# Swapping side chains on a minibinder for a methyltransferase

The target is a class I SAM-dependent methyltransferase from Phenylobacterium sp.

Target sequence: MSSVEETIAIARAAWREADALRLAASPLGAMGEWVRSGRAPPLAWFEAADFGTVRKAFNREWGFAIPCAEAVDALARLGPLLEVGAGSGYWSAILAAAGCDVIATDALAEGNIGYGFHAGRHFAVRQMTAVEAVRAFPHRAVLCSWPTPGEPWALGAARCAKNVFALVGEPKGGVTGSPGLYRYLATRFDLAHTVAIPQFPGSRDALSVYRRR

Starting binder: MSNEVVLKVRQNEDGSLTVDVESETDDEELKRLVRENAQDIYDLIKKAVYLSDFLPDSVILNPPGDQVATFRKSDDPDYPYEVKLRKRSEDDDD

Backbone model:
Amino acid sequence: MSSVEETIAIARAAWREADALRLAASPLGAMGEWVRSGRAPPLAWFEAADFGTVRKAFNREWGFAIPCAEAVDALARLGPLLEVGAGSGYWSAILAAAGCDVIATDALAEGNIGYGFHAGRHFAVRQMTAVEAVRAFPHRAVLCSWPTPGEPWALGAARCAKNVFALVGEPKGGVTGSPGLYRYLATRFDLAHTVAIPQFPGSRDALSVYRRR
Amino acid sequence: MSNEVVLKVRQNEDGSLTVDVESETDDEELKRLVRENAQDIYDLIKKAVYLSDFLPDSVILNPPGDQVATFRKSDDPDYPYEVKLRKRSEDDDD
């Protein structure tokens, strides 16, 4: 490793430590406790909380969407789940701790939120493409949290999902997923209900539960 | 040639955006879509800029209406981001 590369690596380690400290001191610092217990605060608790400044730190450690009690409860009621694009696996981790039968999958072996996160760091994540996963577990309700902006893999999963496709993200008008995903959901699924979740500033994240017609 | 609107974008020191129109469109339907959704498009671009560290160098975004936005990181030091708006086509239904 060159002296320049070593200097860059040291700077990145220090920056990550600072982010971890800011996250830990924030209202989202309890995320580990929520994952361990299967119990997140209700949405109303987050509405009083100031967490916007730790968005990048949260993105690096966990992911993009913030779970709340209402969303965890709604997802747990869908029965056995298959998460595609699980990333760090934190949605599956909290759901499993809440008693849900969940399998988490992601096409990438390494973590990949922003520049990367480790697959399976917060839960066991199997390396599978979304299409492979849905085909392997066709009886499970599909959970797709914050599908990669502009990428078609969430659409691929929706095409294979037999009954339920639960999206955590920004339906049409946002950055999550691809335009084709939302057109497909609008034509082949009914939006059964929407559950409000905490939002970073400018985000329109929600849980949207689609059922195939 | 006028089936898209091209925007050059930079983020100001206060976090707001400077958005310059590099090219206009002659397509009256696209003009209407952009005008009717201008605030939502601005907010979408601002969100994409805020999240740019987590986005690929070129990505398709989902503005309201029957249109498509391509958000791209640019080599231009004065305008690090570029957004191209166009009407949605059948090719977008991948």
């Amino acid at each position: 490793m060159s002296s320049v590369e070593e200097t860059i690596a040291i700077a990145r380690a220090a920056w990550r430590e600072a982010d971890a400290l800011r996250l830990a001191a924030s209202p989202l610092g309890a995320m580990g406790e929520w994952v361990r217990s299967g119990r997140a605060p209700p949405l109303a608790w987050f509405e009083a909380a100031d967490f916007g400044t730790v968005r990048k730190a949260f993105n690096r450690e966990w992911g993009f969407a913030i779970p709340c009690a209402e969303a965890v409860d709604a997802l747990a009621r869908l029965g056995p789940l298959l998460e595609v694009g699980a990333g760090s696996g934190y949605w599956s981790a909290i759901l499993a701790a809440a008693g849900c039968d969940v399998i988490a999958t992601d096409a990438l072996a390494e973590g990949n939120i922003g520049y990367g996160f480790h697959a399976g760091r917060h839960f066991a994540v199997r390396q599978m493409t979304a299409v492979e996963a849905v085909r392997a577990f066709p009886h499970r309700a599909v959970l797709c949290s914050w599908p990669t902006p502009g990428e078609p893999w969430a659409l691929g999963a929706a095409r294979c999902a037999k009954n339920v496709f639960a999206l955590v993200g920004e339906p049409k008008g946002g950055v999550t997923g691809s335009p084709g995903l939302y057109r497909y959901l609008a034509t082949r699924f009914d939006l059964a209900h929407t559950v409000a979740i905490p939002q970073f500033p400018g985000s329109r994240d929600a849980l949207s539960v689609y059922r195939r017609r | 040639m006028s089936n898209e609107v091209v925007l050059k974008v930079r983020q100001n020191e206060d976090g707001s955006l400077t958005v310059d129109v590099e090219s206009e469109t002659d397509d009256e339907e696209l003009k209407r879509l952009v005008r009717e959704n201008a605030q939502d498009i601005y907010d979408l671009i601002k969100k994409a800029v805020y999240l740019s560290d987590f986005l690929p160098d070129s990505v398709i975004l989902n503005p309201p209406g029957d249109q498509v936005a391509t958000f791209r990181k640019s080599d231009d030091p004065d305008y690090p981001y570029e957004v191209k708006l166009r009407k949605r086509s059948e090719d977008d239904d991948d």

Every structure and effect described here comes from computational prediction, not from measurement.

## 1. What does Ile60Thr do?

Ile60, in a binder loop, rests against target Pro179.

Result: The predicted stability of the complex is essentially unchanged, so the starting design remains the current lead. Thr60 also touches Pro179, suggesting that a smaller, more polar side chain can serve here.

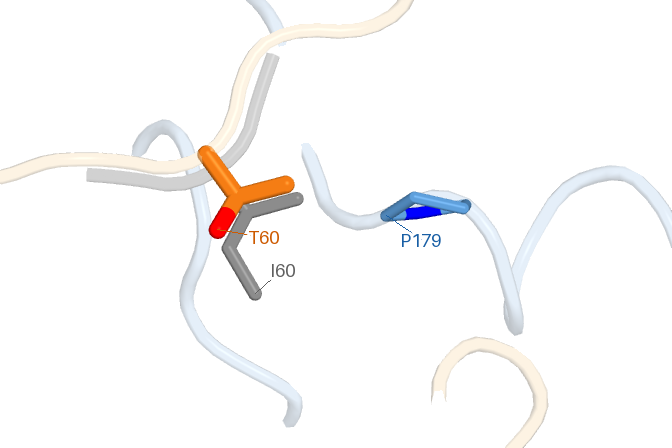
Ile60Thr beside target Pro179, with the old side chain gray, the new one orange and target residues blue. Throughout, dashed lines are the polar contacts of just the one model drawn; only those that persist from model to model count as bonds in the text.

## 2. What happens with Leu51Ser, Asp53Lys and Arg88Gln?

On the binder's helix, Leu51 touches target Trp146 and Asp53 forms a salt bridge with target Lys56. Binder loop residue Arg88 lies against target Pro179 and Arg183.

Result: The variant is predicted to destabilize the complex and is dropped. It has no reliable docked position. Lost hydrophobic packing and repulsion between lysines are both plausible causes.

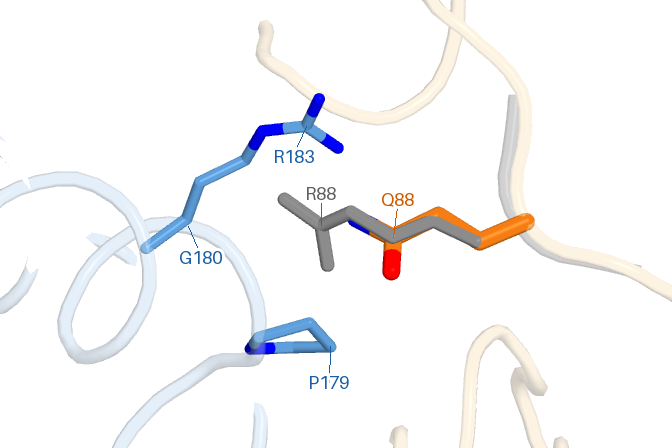
Arg88Gln, overlaid on the earlier pose, near target Pro179, Gly180 and Arg183.

## 3. How does Tyr50Glu fare?

The binder's helical Tyr50 leans on target Arg55, and its backbone hydrogen-bonds to target Lys56.

Result: This swap is predicted to stabilize the complex and joins the current lead. Glu50 only grazes those two residues, while binder Asn62 gains packing against target Gly173 and Gly174. A negative charge probably suits the positive Arg55 and Lys56 patch even without close contact.

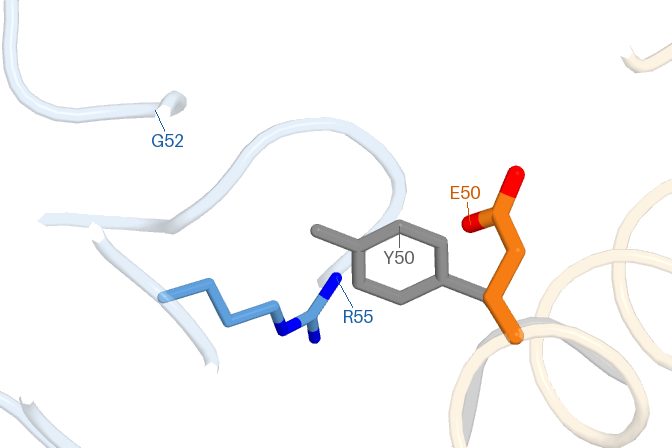
Tyr50Glu with target Gly52 and Arg55.

## 4. What about Leu55Tyr, Asn62Thr and Asp93Lys?

All three sit in binder loops. Leu55 touches target Pro149, and Asp93 forms a salt bridge with target Arg183. Asn62 nestles against target Gly173, Gly174 and Tyr182, hydrogen-bonding to the target backbone at Gly174 and Thr176.

Result: Strong destabilization is predicted, with no dependable pose, and the current lead stays. Threonine may be too short to reproduce asparagine's hydrogen bonds, and Lys93 may repel Arg183, but the effects cannot be separated.

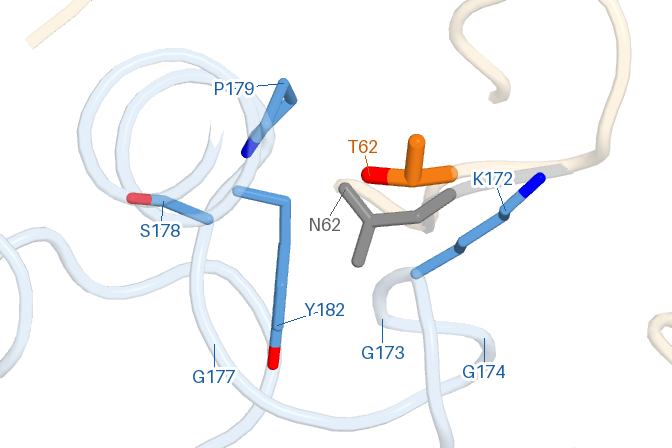
Asn62Thr, overlaid on the earlier pose, near target Gly173, Gly174, Pro179 and Tyr182.

## 5. What does Val59Pro change?

Binder loop residue Val59 sits against target Pro149.

Result: Proline is predicted to stabilize the complex and is kept. It preserves the Pro149 contact. Elsewhere, binder Pro56 reaches target Thr148, and binder Asp66 gains a salt bridge with target Arg183 as binder Asp93 stops packing there. Proline restricts the backbone, which may hold the loop in a shape that fits the target.

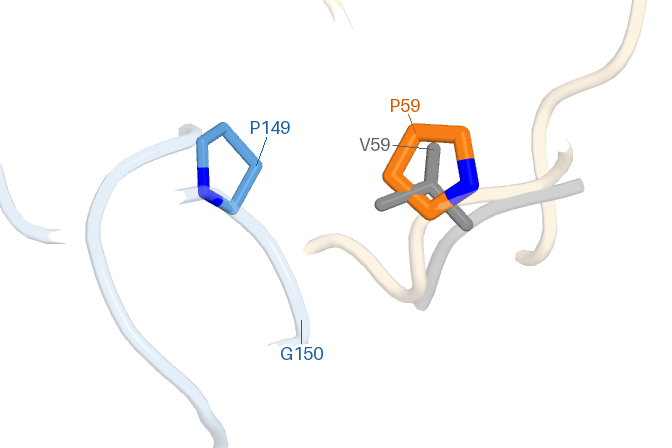
Val59Pro beside target Pro149 and Gly150.

## 6. How do Asp40Glu, Phe54Asn and Arg88Tyr combine?

On the binder's helix, Asp40 pairs with target Arg204, and Phe54 fits among target Lys56, Asn59, Arg60, Phe64 and Phe117. Binder Arg88 touches the similarly charged target Arg183.

Result: Together they are predicted to destabilize the complex greatly, so none is kept. The binder cannot be placed with confidence. Removing a phenyl ring from a partly aromatic pocket is one likely cost.

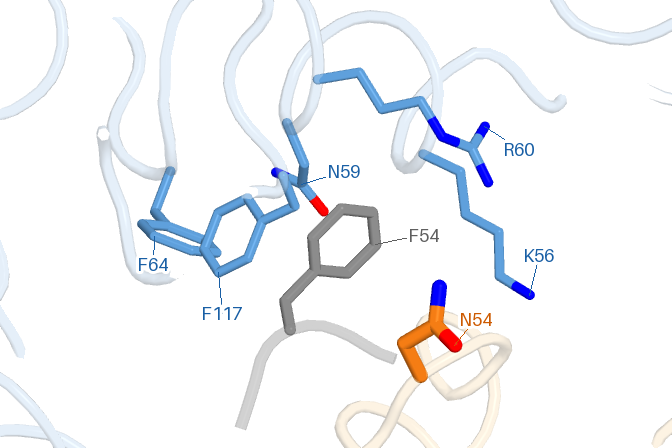
Phe54Asn, overlaid on the earlier pose, among target Asn59, Phe64 and Phe117.

## 7. What follows from Leu44Ala, Leu55Asp and Arg88Gln?

The binder's helical Leu44 covers target Gly174, Leu55 meets target Pro149, and Arg88 adjoins target Arg183.

Result: The prediction is a far less stable complex of uncertain geometry, and the variant is discarded. Shrinking one leucine and replacing another with a charge probably strips away useful nonpolar packing.

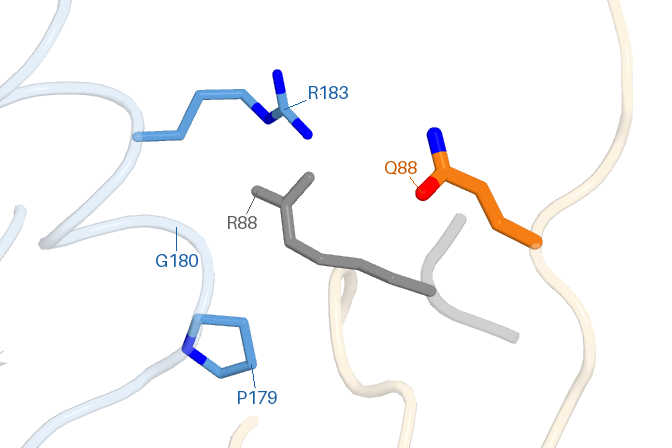
Arg88Gln, overlaid on the earlier pose, beside target Pro179 and Arg183.

## 8. What happens with Ile60Thr, Arg88Tyr and Asp94Glu?

In the binder's loops, Ile60 touches target Pro179, Arg88 lies against target Arg183, and Asp94 only brushes target Pro152 and Leu155.

Result: The trio is predicted to stabilize the complex and becomes the current lead. Thr60 keeps its packing and adds a backbone hydrogen bond to target Gly150. Tyr88 lies against Pro179 and Arg183, while Glu94 stays peripheral. Ile60Thr alone made no difference earlier, so relief of repulsion at position 88 is a plausible, though unisolated, explanation.

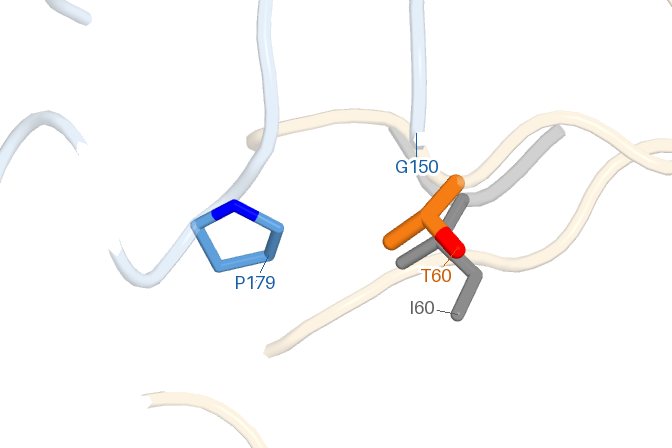
Ile60Thr with target Gly150 and Pro179.

## 9. How do Val21Ile, Leu55Phe and Ser74Val fare?

Binder Leu55 touches target Pro149. Val21, on a binder strand, and Ser74, in a loop, make no consistent target contact.

Result: Predicted stability stays about level, and the swaps are not adopted. Phe55 reaches target Trp146 and Val175 as well as Pro149, but binder Pro56 loses target Tyr115. Ile21 and Val74 remain outside the interface. The gains and losses may simply cancel.

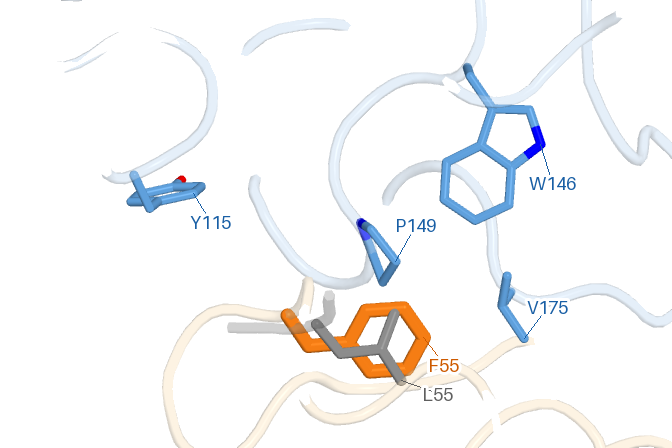
Leu55Phe among target Tyr115, Trp146, Pro149 and Val175.

## 10. What does Leu55Arg do?

Binder Leu55 offers a nonpolar surface to the ring of target Pro149.

Result: This swap alone is predicted to destabilize the complex severely and is rejected. No trustworthy pose emerges. A charge probably fits poorly against this hydrophobic patch, consistent with the earlier variant containing Asp55.

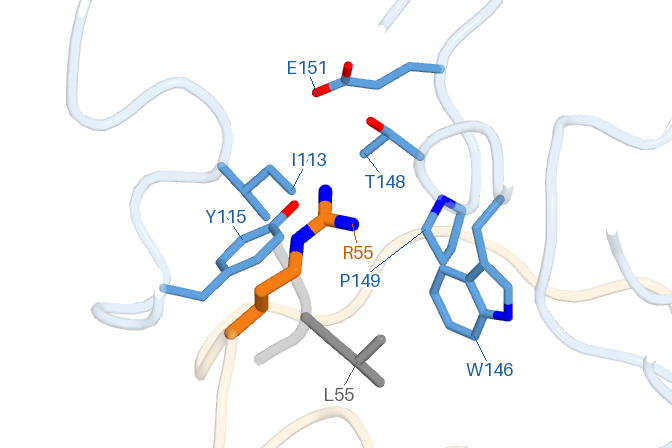
Leu55Arg, overlaid on the earlier pose, near target Tyr115, Trp146, Pro149 and Glu151.

## 11. What about Phe54Tyr, Pro59Val and Thr60Ile?

Binder Phe54 contacts target Lys56, Asn59, Phe64 and Phe117. The other swaps restore starting residues where Pro59 meets target Pro149 and Thr60 meets target Gly150 and Pro179.

Result: A large predicted destabilization leaves the current lead in place. Tyr54 retains only Asn59. Val59 and Ile60 still touch their target prolines, but the Gly150 hydrogen bond disappears, as does binder Asp93's salt bridge with target Arg183. Poorer pocket filling and a looser loop could both contribute.

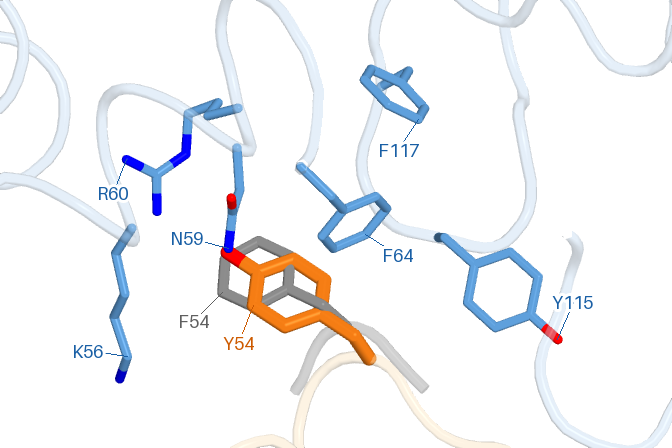
Phe54Tyr with target Lys56, Asn59, Phe64 and Phe117.

## 12. How do Leu51Ile, Leu55Phe and Leu61Phe combine?

Binder Leu51 touches target Arg55 and Trp146. In the following loop, Leu55 meets target Pro149 and Leu61 meets target Val175.

Result: The variant is predicted to destabilize the complex sharply and is set aside. All those contacts persist, and Phe61 adds Pro149, although binder Pro56 loses target Thr148. The contacts do not explain so large a drop.

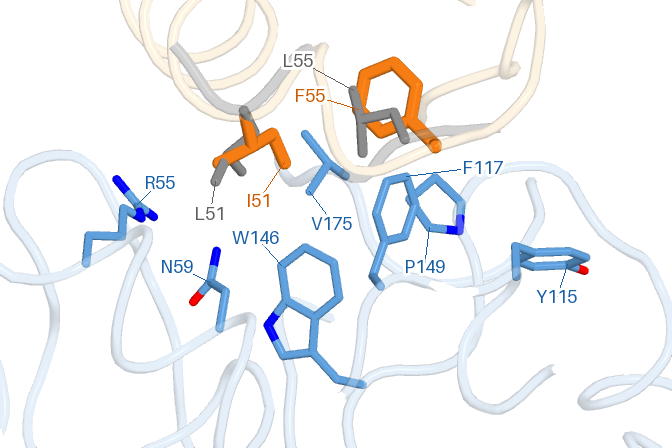
Leu51Ile and Leu55Phe near target Arg55, Trp146, Pro149 and Val175.

## 13. What do Leu44Ile, Leu51Phe and Leu61Met change?

Binder Leu44 rests on target Gly174, Leu51 on target Arg55 and Trp146, and Leu61 on target Val175.

Result: The complex is predicted to be much less stable, so the leucines stay. Ile44 and Met61 keep their partners, but Phe51 trades Trp146 for target Phe64, and binder Asn62 loses a hydrogen bond to Gly174's backbone. Shape seems to matter here as well as hydrophobicity.

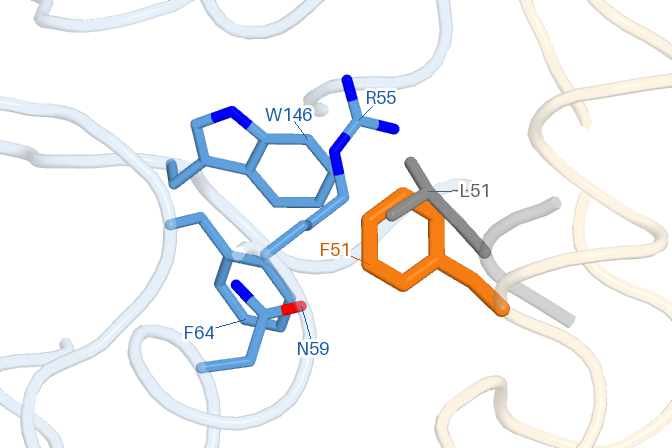
Leu51Phe among target Arg55, Asn59, Phe64 and Trp146.

## 14. What follows from Glu50Phe, Phe54Tyr and Leu55Met?

Binder Glu50 skims target Arg55 and Lys56, Phe54 occupies the pocket beside target Phe64 and Phe117, and Leu55 touches target Pro149.

Result: These swaps are predicted to destabilize the complex and are dropped. Phe50 settles against Arg55 and Lys56, and Met55 keeps Pro149. Tyr54 loses Lys56 and Phe117, while binder Asp53 loses its salt bridge. The added packing may not repay the lost charge attraction and pocket fit.

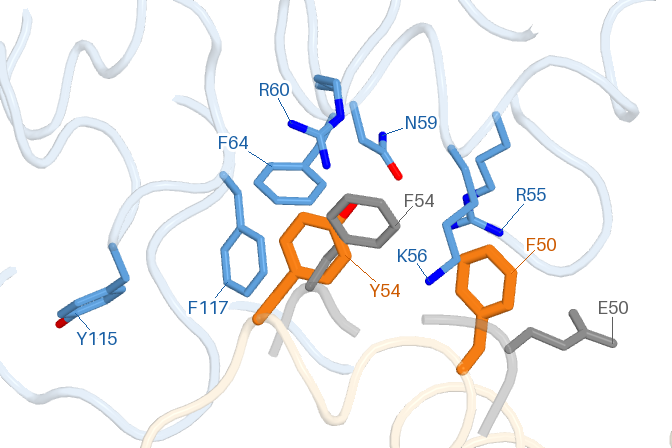
Phe54Tyr and Glu50Phe near target Arg55, Lys56, Phe64 and Phe117.

## 15. What does Phe54Tyr do alone?

This swap adds a hydroxyl to the binder ring that contacts target Lys56, Asn59, Phe64 and Phe117.

Result: It is predicted to destabilize the complex greatly, and Phe54 stays. Tyr54 hydrogen-bonds to target Arg60 and the Lys56 backbone, but packs against only Asn59 and Phe64. Binder Lys47 loses its hydrogen bond to target Gly202, and binder Pro56 loses target Thr148. Accommodating the hydroxyl may displace the ring and disturb the surrounding interface.

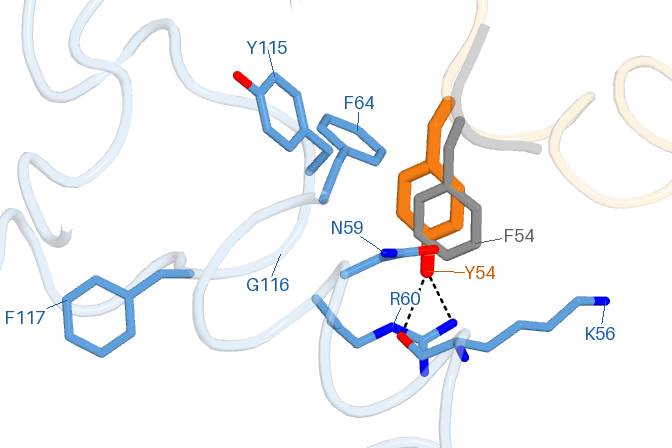
Phe54Tyr among target Lys56, Asn59, Arg60, Phe64 and Phe117.

## 16. How does Asp40Ser fare?

Asp40, on the binder's helix, forms a salt bridge with target Arg204.

Result: Serine is predicted to destabilize the complex and is not kept. It finds no lasting partner, although binder Lys47 gains packing against target Glu170. The missing charge pair is the likely cause.

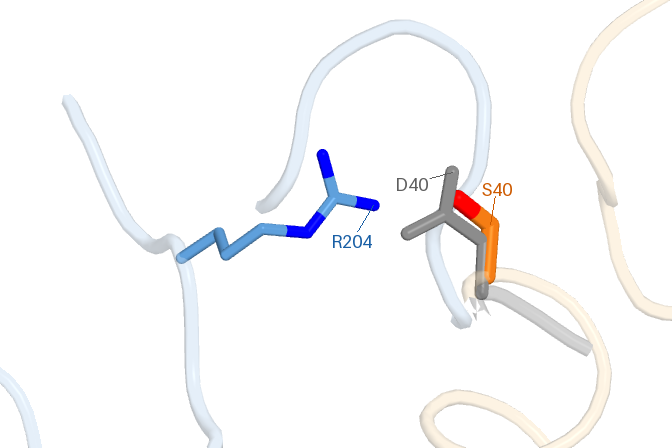
Asp40Ser beside target Arg204.

## 17. What happens with Arg10Lys, Leu55Phe and Thr70Ile?

Binder Leu55 touches target Pro149, while Arg10 and Thr70 sit on binder strands without persistent target contacts.

Result: This variant is predicted to stabilize the complex and becomes the current lead. Phe55 spans target Pro149 and Val175, while Lys10 and Ile70 stay off the interface. Binder Pro56 trades target Tyr115 for Glu151, binder Asn62 gains target Pro179, and binder Asp53 and Phe54 lose contacts with target Lys56. Broader packing may help, but Phe55 also appeared in variants 9 and 12 without a gain, so it cannot take sole credit.

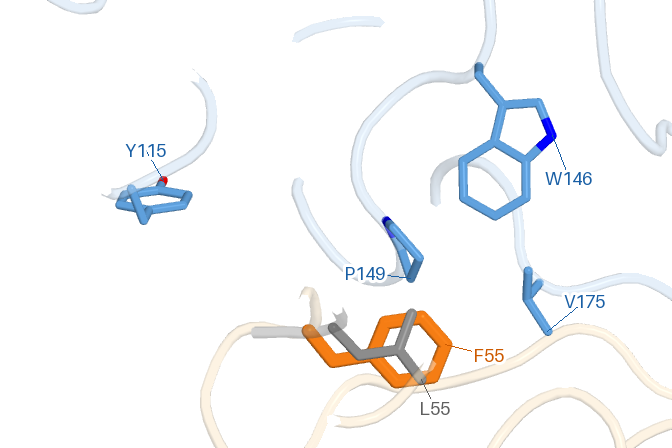
Leu55Phe with target Tyr115, Trp146, Pro149 and Val175.

## What does this target want from a binder?

The best design carries Arg10Lys, Tyr50Glu, Leu55Phe, Val59Pro, Ile60Thr, Thr70Ile, Arg88Tyr and Asp94Glu. It is predicted to form a far more stable complex than the starting binder, with a confidently modelled interface.

Final binder: MSNEVVLKVKQNEDGSLTVDVESETDDEELKRLVRENAQDIYDLIKKAVELSDFFPDSPTLNPPGDQVAIFRKSDDPDYPYEVKLRKYSEDDDE

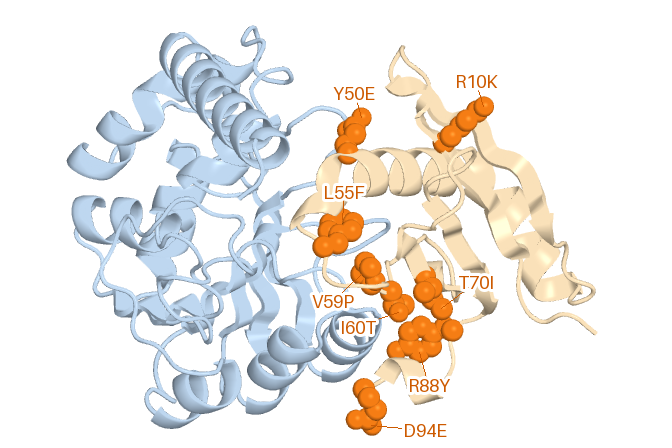
The final complex, with the target pale blue, the binder pale orange and changed side chains as orange spheres.

The predictions favor a closely fitted hydrophobic center. Binder Phe54 belongs against target Phe64 and Phe117, with leucine or phenylalanine at binder position 55 over target Pro149. Leucines at binder positions 44, 51 and 61 appear to suit target Gly174, Trp146 and Val175 respectively, though they were only changed in combinations.

Around that center, the predictions favor acidic binder residues facing target arginines: Asp40 with Arg204, Glu50 with Arg55 (a salt bridge in the final model), and Asp66 and Asp93 with Arg183. Binder Lys47 supplies the opposite pairing with target Glu170. In the binder's loops, the favored design uses a rigid Pro59, Asn62 to hydrogen-bond with the target backbone, and an uncharged Tyr88 against target Pro179 and Arg183.

The clearest things to avoid, according to the predictions, are tyrosine at binder position 54, a charge at 55 and loss of the acid at 40. Even swaps between hydrophobic residues call for caution in the center, where keeping a contact does not guarantee keeping the predicted stability.